Changing an antibody Fv against a DUF4178 protein

The target is a DUF4178 domain-containing protein from Pseudomonadota. All structures and shifts in binding here are computed, and none has been checked by experiment.

Target: MQIVLERGVDDIVFGMTEAELVTLLGEPDKVESDSEYGITRLFYYKRKLVLNIEDSNDSCLGWLEVHNHQARWLGLNPWTLAPDILLARLGHYLHDTYAVDDYGGMESYNFDRYWLELQYVLGDLSAFNFGVTYGADDRPLWPPR

Starting design: VH: QVQLQQSRAELARPGASVKMSCKASGYIYPNDRMQWVKQRPGQALEWIGYIRPGYGLTKNNQKFKDKATLTADKSSSTAYMQLSSLTSDDSAVYYCARTSGRYSYWGQGTTLTVSS VL: DIVLTQSPAILSVTPGDSVSLSCRASQSVGNLLHWYQQRSHESPRLLITYATDLASGIPSRFSGNGSGTDFTLNINSVETEDFGMYFCQQFLRSPRTFGGGTKLEIK

Predicted structure:
């Protein structure tokens, strides 16, 4: 499973519709819809992925949660790196810095300009979450497919 | 487009509690944090804390740990702040707000007046 | 806690003047700084994020500069709707503290 920032995971690409994702992946194990927030969440338990379909983005995939600790980014496994090493590599790759949200039992490290969030539980990376980035017109920069 | 609608003004007696709400409409990004801010008349803004609505995770300013309780109802897209053991120092306007990228969304404010 | 000190507390100007407002942090916040405007009886409005980045819908007469501990908000040719309060906020870490504010008032 390969994480590609600003693009997606493997053949899962930002900008895909729910129908395209179901064709690619099969039926999700669980679907949560929130009509007031305009989000439909597709849960794939064996893949350990959560996919957010966003009404504000023409009902397309705009956010991914990666809970699969076998996933790789640029040939590295983020779950095996020390937190400061992973965060430094991301900072150098993005040429940006992160903000920290501390919730006691969970810490969230956010590169908000790149729609990237790392969630740490008790010092261990739990989730690698990221979304499509936005252009100067505040529209999503959909990767080519 | 995101809109934040706060509950109406509150009048309370010293020692009481109040619970005010902040209802979000429109798209909420998964990494959004809903912050709460206090402003007494003619004074600066004070950060109370934030909640991450989808997860119910909160972080309070230590100054408000015994004063303010932040909660959320995921099914109604509503965040709440309860203020307890009210005193006249709690008389203020309270805002909920989100900042996501280059966007900032603020509620209209809820005025709390604590009067004997 | 990271303390933000704004100066001056009050700035009296005539429409058409150009002004600079200062925000100083007690420790480095990198570029993780917001500037807000608050007109009388209104909610705060984001002007600048990441110290220099103009927020959506904000006119280009507003600009920000600085990093680390020293930050400046610039208003080129103040307009009548610009009078009010200006606050900085750091968002590097909790508590996400605000500065004490600068009041921009008509001379």
């Amino acid at each position: 499973m390969q994480i590609v920032l600003e693009r997606g995971v493997d053949d899962i690409v930002f900008g895909m519709t729910e129908a395209e994702l179901v064709t690619l992946l099969g039926e999700p194990d669980k679907v949560e819809s929130d009509s007031e927030y305009g989000i439909t969440r597709l849960f794939y338990y064996k893949r350990k992925l959560v996919l957010n379909i966003e009404d504000s983005n023409d009902s397309c995939l705009g956010w991914l949660e990666v809970h699969n600790h076998q996933a790789r980014w640029l040939g590295l496994n983020p779950w095996t790196l020390a937190p400061d090493i992973l965060l430094a590599r991301l900072g150098h790759y993005l040429h940006d810095t992160y903000a920290v949200d501390d919730y006691g039992g969970m810490e969230s490290y956010n590169f908000d300009r790149y729609w990237l969030e790392l969630q740490y539980v008790l010092g261990d990376l739990s989730a690698f979450n990221f979304g499509v980035t936005y252009g100067a017109d505040d529209r999503p920069l959909w990767p080519p497919r | 487009q995101v809109q934040l609608q706060q509950s109406r003004a509150e009048l309370a007696r010293p020692g009481a509690s109040v619970k005010m709400s902040c209802k979000a409409s429109g798209y909420i990004y998964p990494n959004d944090r809903m912050q709460w801010v206090k402003q007494r008349p003619g004074q600066a803004l004070e950060w109370i804390g934030y909640i991450r609505p989808g997860y119910g995770l909160t972080k309070n300013n230590q100054k408000f740990k015994d004063k303010a309780t932040l909660t959320a109802d995921k099914s109604s897209s509503t965040a709440y702040m309860q203020l307890s053991s009210l005193t006249s120092d709690d008389s203020a306007v309270y805002y909920c707000a989100r900042t996501s990228g280059r966007y900032s969304y603020w509620g209209q404010g809820t005025t709390l007046t604590v009067s004997s | 806690d990271i303390v933000l000190t704004q100066s001056p507390a009050i700035l009296s100007v005539t429409p058409g003047d150009s002004v600079s407002l200062s925000c100083r942090a007690s420790q480095s916040v990198g570029n993780l700084l917001h500037w807000y405007q608050q007109r009388s009886h209104e909610s705060p409005r984001l002007l600048i994020t990441y110290a220099t980045d103009l927020a959506s819908g904000i006119p280009s007469r507003f600009s920000g500069n600085g990093s680390g501990t020293d930050f400046t908000l610039n208003i080129n040719s103040v307009e009548t709707e610009d009078f009010g309060m200006y606050f900085c906020q750091q968002f590097l870490r909790s508590p996400r503290t605000f500065g004490g504010g600068t009041k921009l008032e008509i001379k």

Each chain is numbered sequentially. H: and L: mark heavy- and light-chain residues, and unprefixed residues are the target's.

The starting design sits across an acidic face made largely of strands. CDR-H1 lies against Tyr37, Trp63, Trp115 and Tyr134, while CDR-H2 covers Tyr103. Salt bridges join H:Arg33 to Asp101 and Asp112, H:Arg52 to Glu117, H:Arg102 to Asp138, L:Arg96 to Asp101, and L:Asp53 to Arg113. Each mutant is made from, and compared with, the template, meaning the best design so far.

1. Problem: What does L:Y50R, in CDR-L2, do? Solution: Predicted affinity is far lower, so the template stays. The tyrosine rests against Arg113. Arginine gains a salt bridge to Asp96 and a hydrogen bond to the Thr97 backbone, but brings positive charge close to Arg113, which may outweigh both.

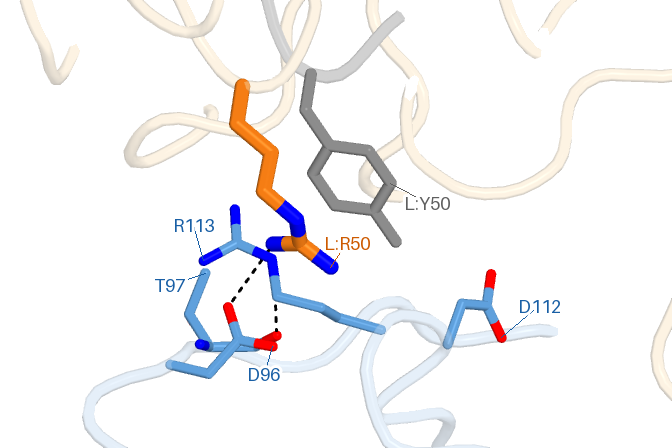
L:Y50R with the old side chain gray, the new one orange, and target residues Asp96, Thr97, Asp112 and Arg113 blue. Dashes in these pictures mark polar contacts in a single prediction; the text goes by what most predictions agree on, which may be fewer bonds.

2. Problem: How does H:R52L, in CDR-H2, fare? Solution: The modelled interaction gets much weaker, and the change is dropped. Leucine still touches Tyr103 but cannot replace the salt bridge to Glu117, probably an important pairing. H:Pro30, H:Asn31 and H:Lys74 also lose contacts.

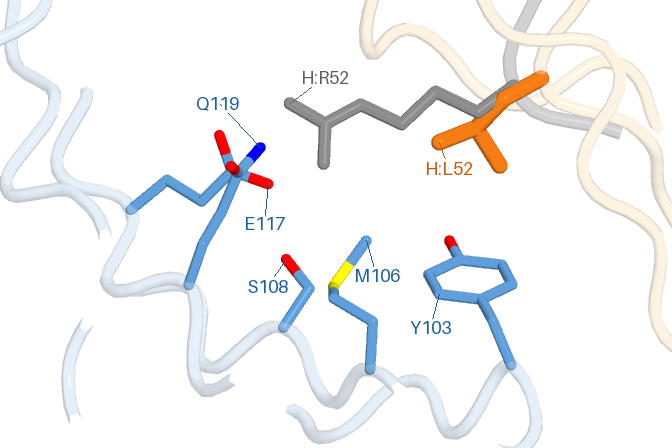
H:R52L with Tyr103, Met106, Ser108, Glu117 and Gln119.

3. Problem: What follows from H:R33T, in CDR-H1? Solution: Predicted affinity is about the same, and the template stays. Salt bridges to Asp101 and Asp112 give way to a hydrogen bond with Asp101. Charge pairs pay a price for shedding water, so these may bring little net gain.

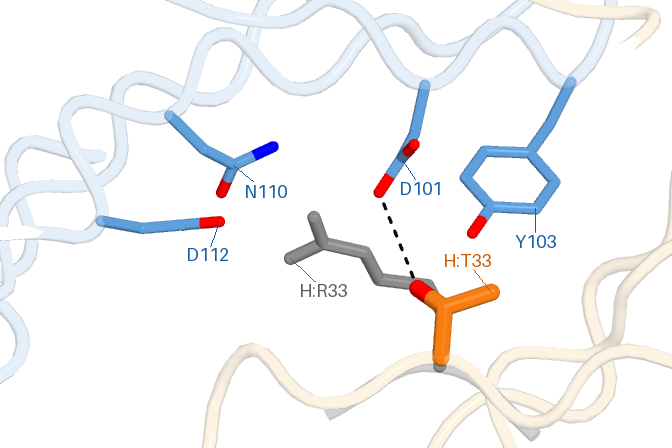
H:R33T with Asp101, Tyr103, Asn110 and Asp112.

4. Problem: What happens with H:G54L/L:L32N, in CDR-H2 and CDR-L1? Solution: Predicted affinity is higher, and this mutant becomes the template. Where glycine has no steady contact, leucine grazes Ile39, Arg41 and Asn52. L:Leu32 lies against Thr97 and Ala99, whereas asparagine only brushes that strand. H:Tyr55 gains contacts with Trp63 and Glu65, and L:Asn31 hydrogen-bonds to Thr97, though H:Asn31 and H:Lys74 lose polar contacts. Neither change is tested alone, so neither can take the credit.

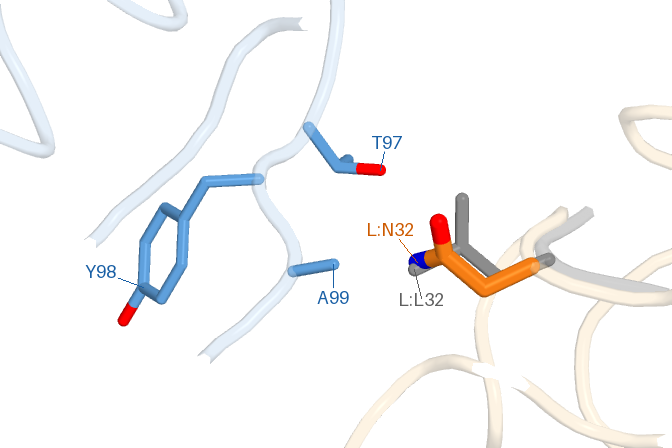
L:L32N with Thr97, Tyr98 and Ala99.

5. Problem: What is the effect of L:Y50E? Solution: It is expected to hurt and is not kept. Glutamate preserves the tyrosine's contact with Arg113 and adds a salt bridge and hydrogen bonds, but sits near Asp96 and Asp112. This patch of mixed charge seems to repel a side chain of either sign.

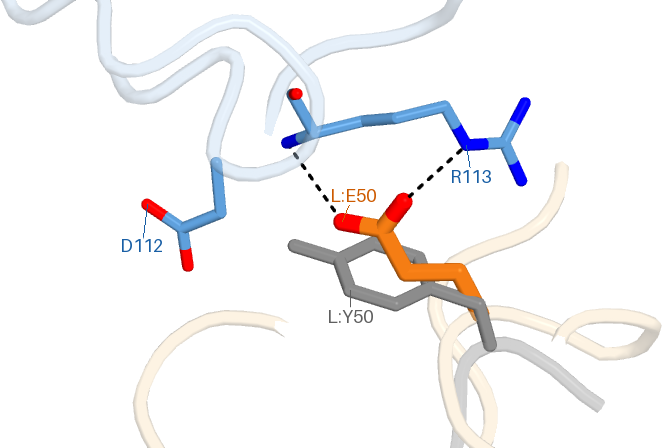
L:Y50E with Asp112 and Arg113.

6. Problem: How does L:D53E, in CDR-L2, compare? Solution: The modelled interaction is essentially unchanged, so aspartate stays. Both acids form a salt bridge with Arg113, whose flexible side chain probably accommodates either length.

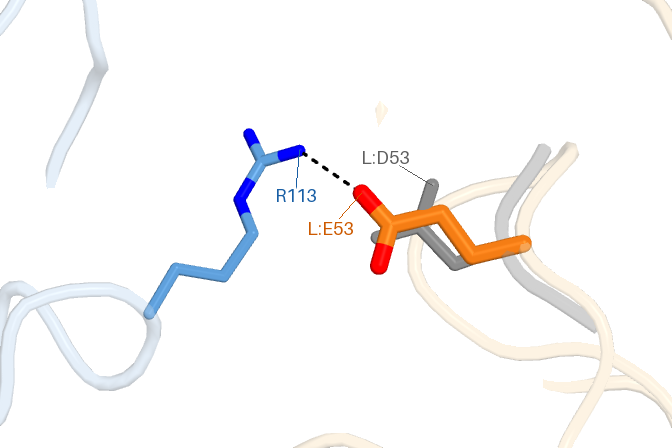
L:D53E with Arg113.

7. Problem: What does L:S94Y do in CDR-L3? Solution: The mutant is far less likely to bind, by the model, and is set aside. Serine only skims Val100 and Asp102, while tyrosine presses against Asp101 and hydrogen-bonds to it. The ring may crowd its neighbours: H:Tyr50 loses its packing with Asp101, H:Arg52 its packing with Tyr103, and H:Arg33 a hydrogen bond to Asn110.

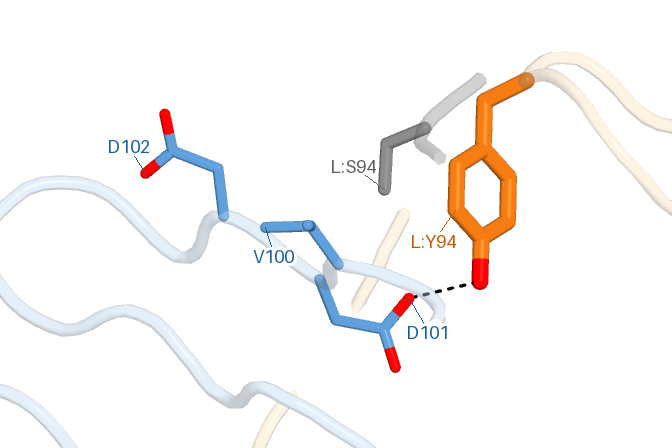
L:S94Y with Val100, Asp101 and Asp102.

8. Problem: What comes of H:P30I, in CDR-H1? Solution: Predicted affinity holds roughly level, and proline stays. Isoleucine keeps the contact with Trp63 and adds Ile39 and Asn52. However, H:Tyr27 lets go of Ile39 and H:Arg52 of Tyr103, so gains and losses may cancel.

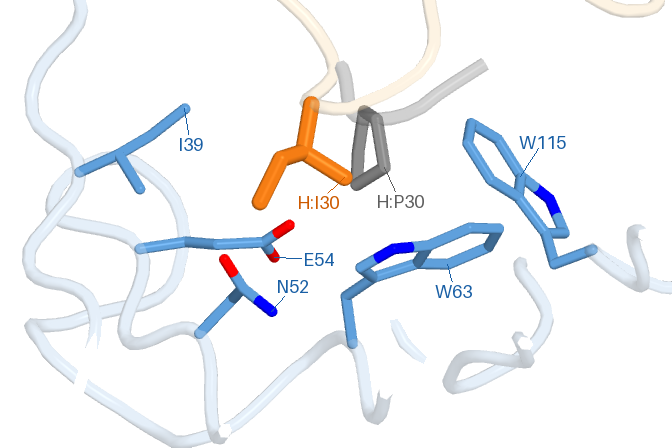
H:P30I with Ile39, Asn52, Glu54, Trp63 and Trp115.

9. Problem: How does L:Y50Q fare? Solution: It is expected to make little difference, and the template stands. Glutamine trades the tyrosine's packing against Arg113 for faint contact with Asp96, Asp112 and Arg113, while L:Asn31 gains a hydrogen bond to Asp96. The ring appears dispensable when its replacement is neutral and no bulkier.

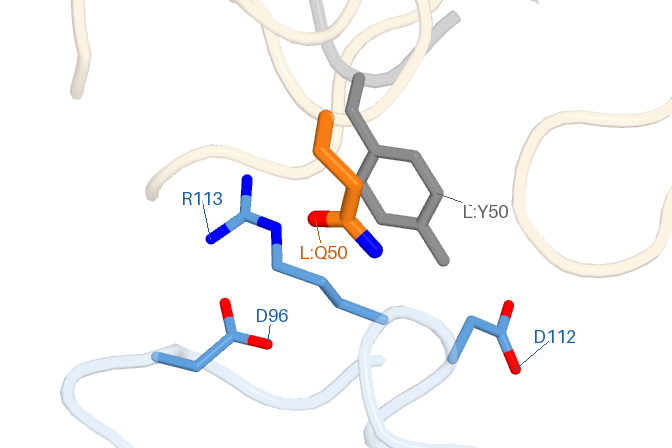
L:Y50Q with Asp96, Asp112 and Arg113.

10. Problem: What follows from H:L57W, in CDR-H2? Solution: The modelled interaction gets stronger, giving a new template. Leucine touches Tyr103 and Met106, and tryptophan extends that contact to Gln119. Broader coverage of this partly hydrophobic patch plausibly outweighs the hydrogen bonds lost by H:Arg33, H:Tyr50 and H:Tyr55.

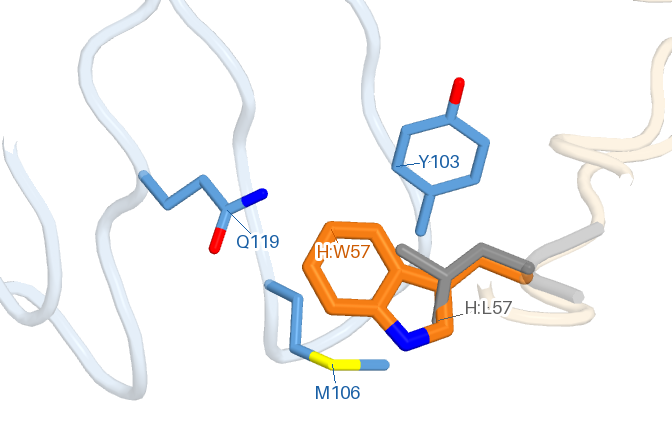
H:L57W with Tyr103, Met106 and Gln119.

11. Problem: What happens with L:Y50W? Solution: Predicted affinity is lower, so tyrosine stays. Both rings lie against Arg113, and the larger finds no new partner, while H:Pro53 loses touch with Tyr37. Extra bulk may shift the fit, but the contacts leave the cause unclear.

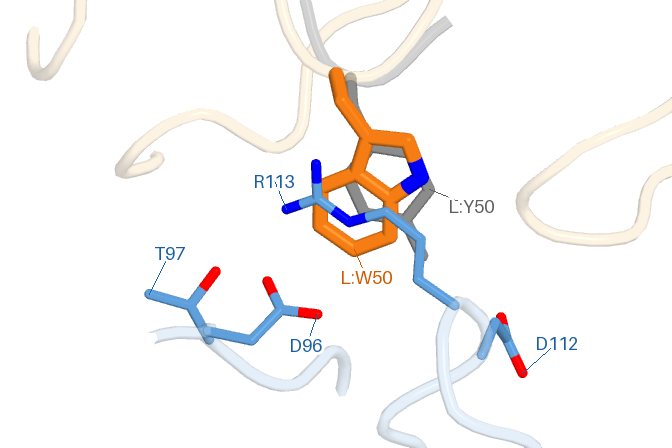
L:Y50W with Asp96, Thr97, Asp112 and Arg113.

12. Problem: What is the effect of H:Y29K, in CDR-H1? Solution: The mutant is more likely to bind, by the model, and becomes the template. Tyrosine here contacts Tyr134, whereas lysine lies along both Trp115 and Tyr134 and hydrogen-bonds to Ser56. A long chain with a charged tip may suit aromatic rings on an acidic face. H:Pro30 also gains contact with Asn52 and Glu54.

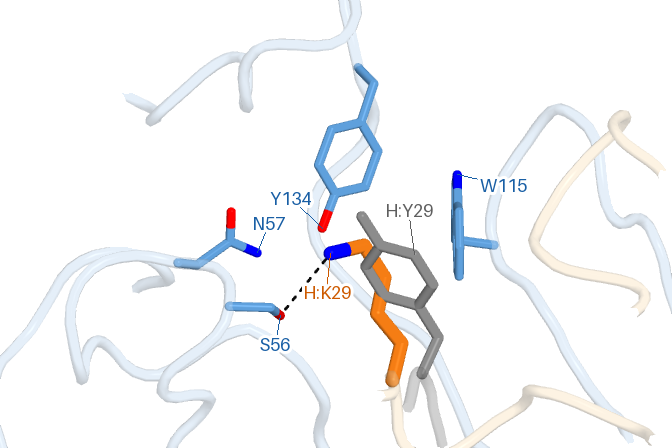
H:Y29K with Ser56, Asn57, Trp115 and Tyr134.

13. Problem: How does H:R102L, in CDR-H3, compare? Solution: This change is expected to hurt and is discarded. In this template the arginine rests against Arg113, as does leucine, so the direct contacts do not explain the result. H:Asn31 loses its hydrogen bond to Asn110, and removing positive charge near an acidic surface may also matter.

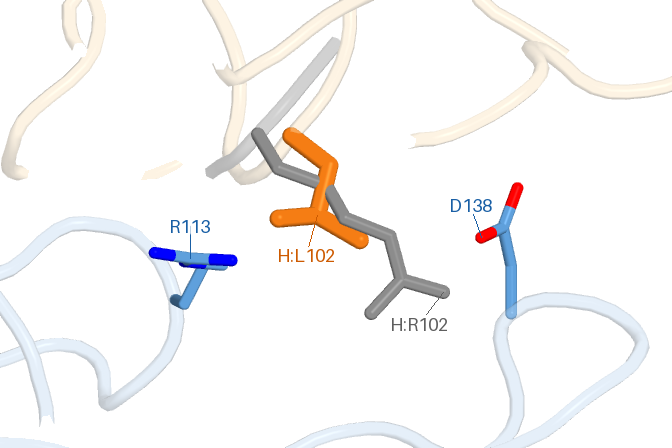
H:R102L with Arg113 and Asp138.

14. Problem: What does H:Y27R do in CDR-H1? Solution: The modelled interaction is much weaker, and the template stays. Both side chains touch Ser56, but H:Lys29 swaps its hydrogen bond to Ser56 for a salt bridge with Asp138, and H:Pro30 leaves Ile39 and Asn52. The tyrosine may help hold the loop in position.

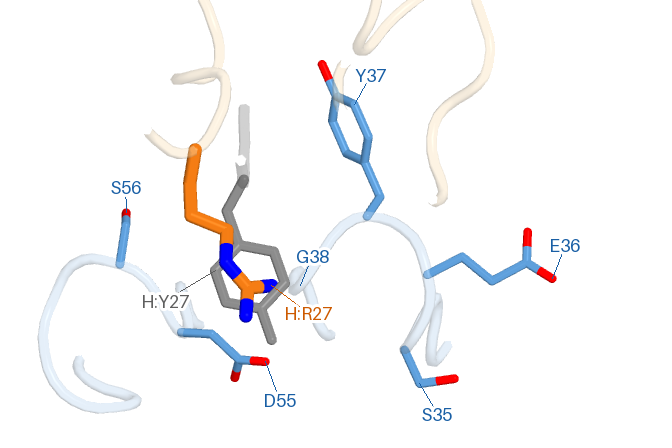
H:Y27R with Ser35, Glu36, Tyr37, Gly38, Asp55 and Ser56.

The best design overall is mutant 12, carrying H:Y29K/H:G54L/H:L57W/L:L32N. Its predicted affinity is far higher than that of the starting design, and its interface is modelled with confidence.

Final design: VH: QVQLQQSRAELARPGASVKMSCKASGYIKPNDRMQWVKQRPGQALEWIGYIRPLYGWTKNNQKFKDKATLTADKSSSTAYMQLSSLTSDDSAVYYCARTSGRYSYWGQGTTLTVSS VL: DIVLTQSPAILSVTPGDSVSLSCRASQSVGNNLHWYQQRSHESPRLLITYATDLASGIPSRFSGNGSGTDFTLNINSVETEDFGMYFCQQFLRSPRTFGGGTKLEIK

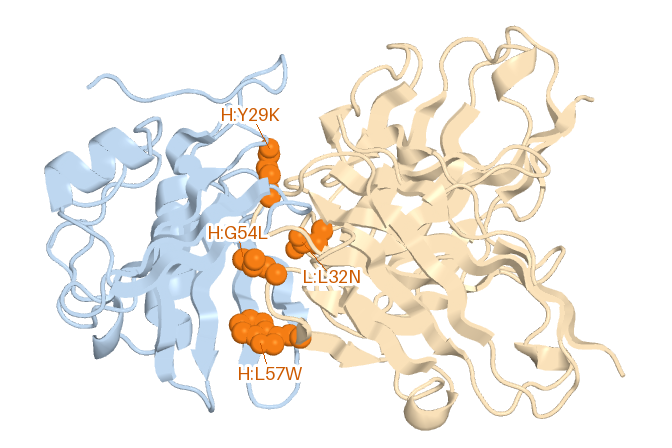
The final complex, with the target pale blue, the binder pale orange and the changed side chains as orange spheres.

For this target, the predictions favor an interface carried largely by CDR-H1 and CDR-H2: tyrosine at H:27, lysine at H:29 along Trp115 and Tyr134, arginine at H:52 facing Glu117, and tryptophan at H:57 over Tyr103, Met106 and Gln119. They also favor arginine at H:102 and, as a pair, leucine at H:54 with asparagine at L:32. Beside Arg113, they favor neutral tyrosine or glutamine at L:50 and accept either acid at L:53. Threonine at H:33 and isoleucine at H:30 are tolerated.

The changes to avoid, by the model, are a charge or tryptophan at L:50, tyrosine for the small serine at L:94, leucine at H:52 or H:102, and arginine at H:27. Although the face is acidic, added positive charge is expected to help only where it fits its immediate neighbours.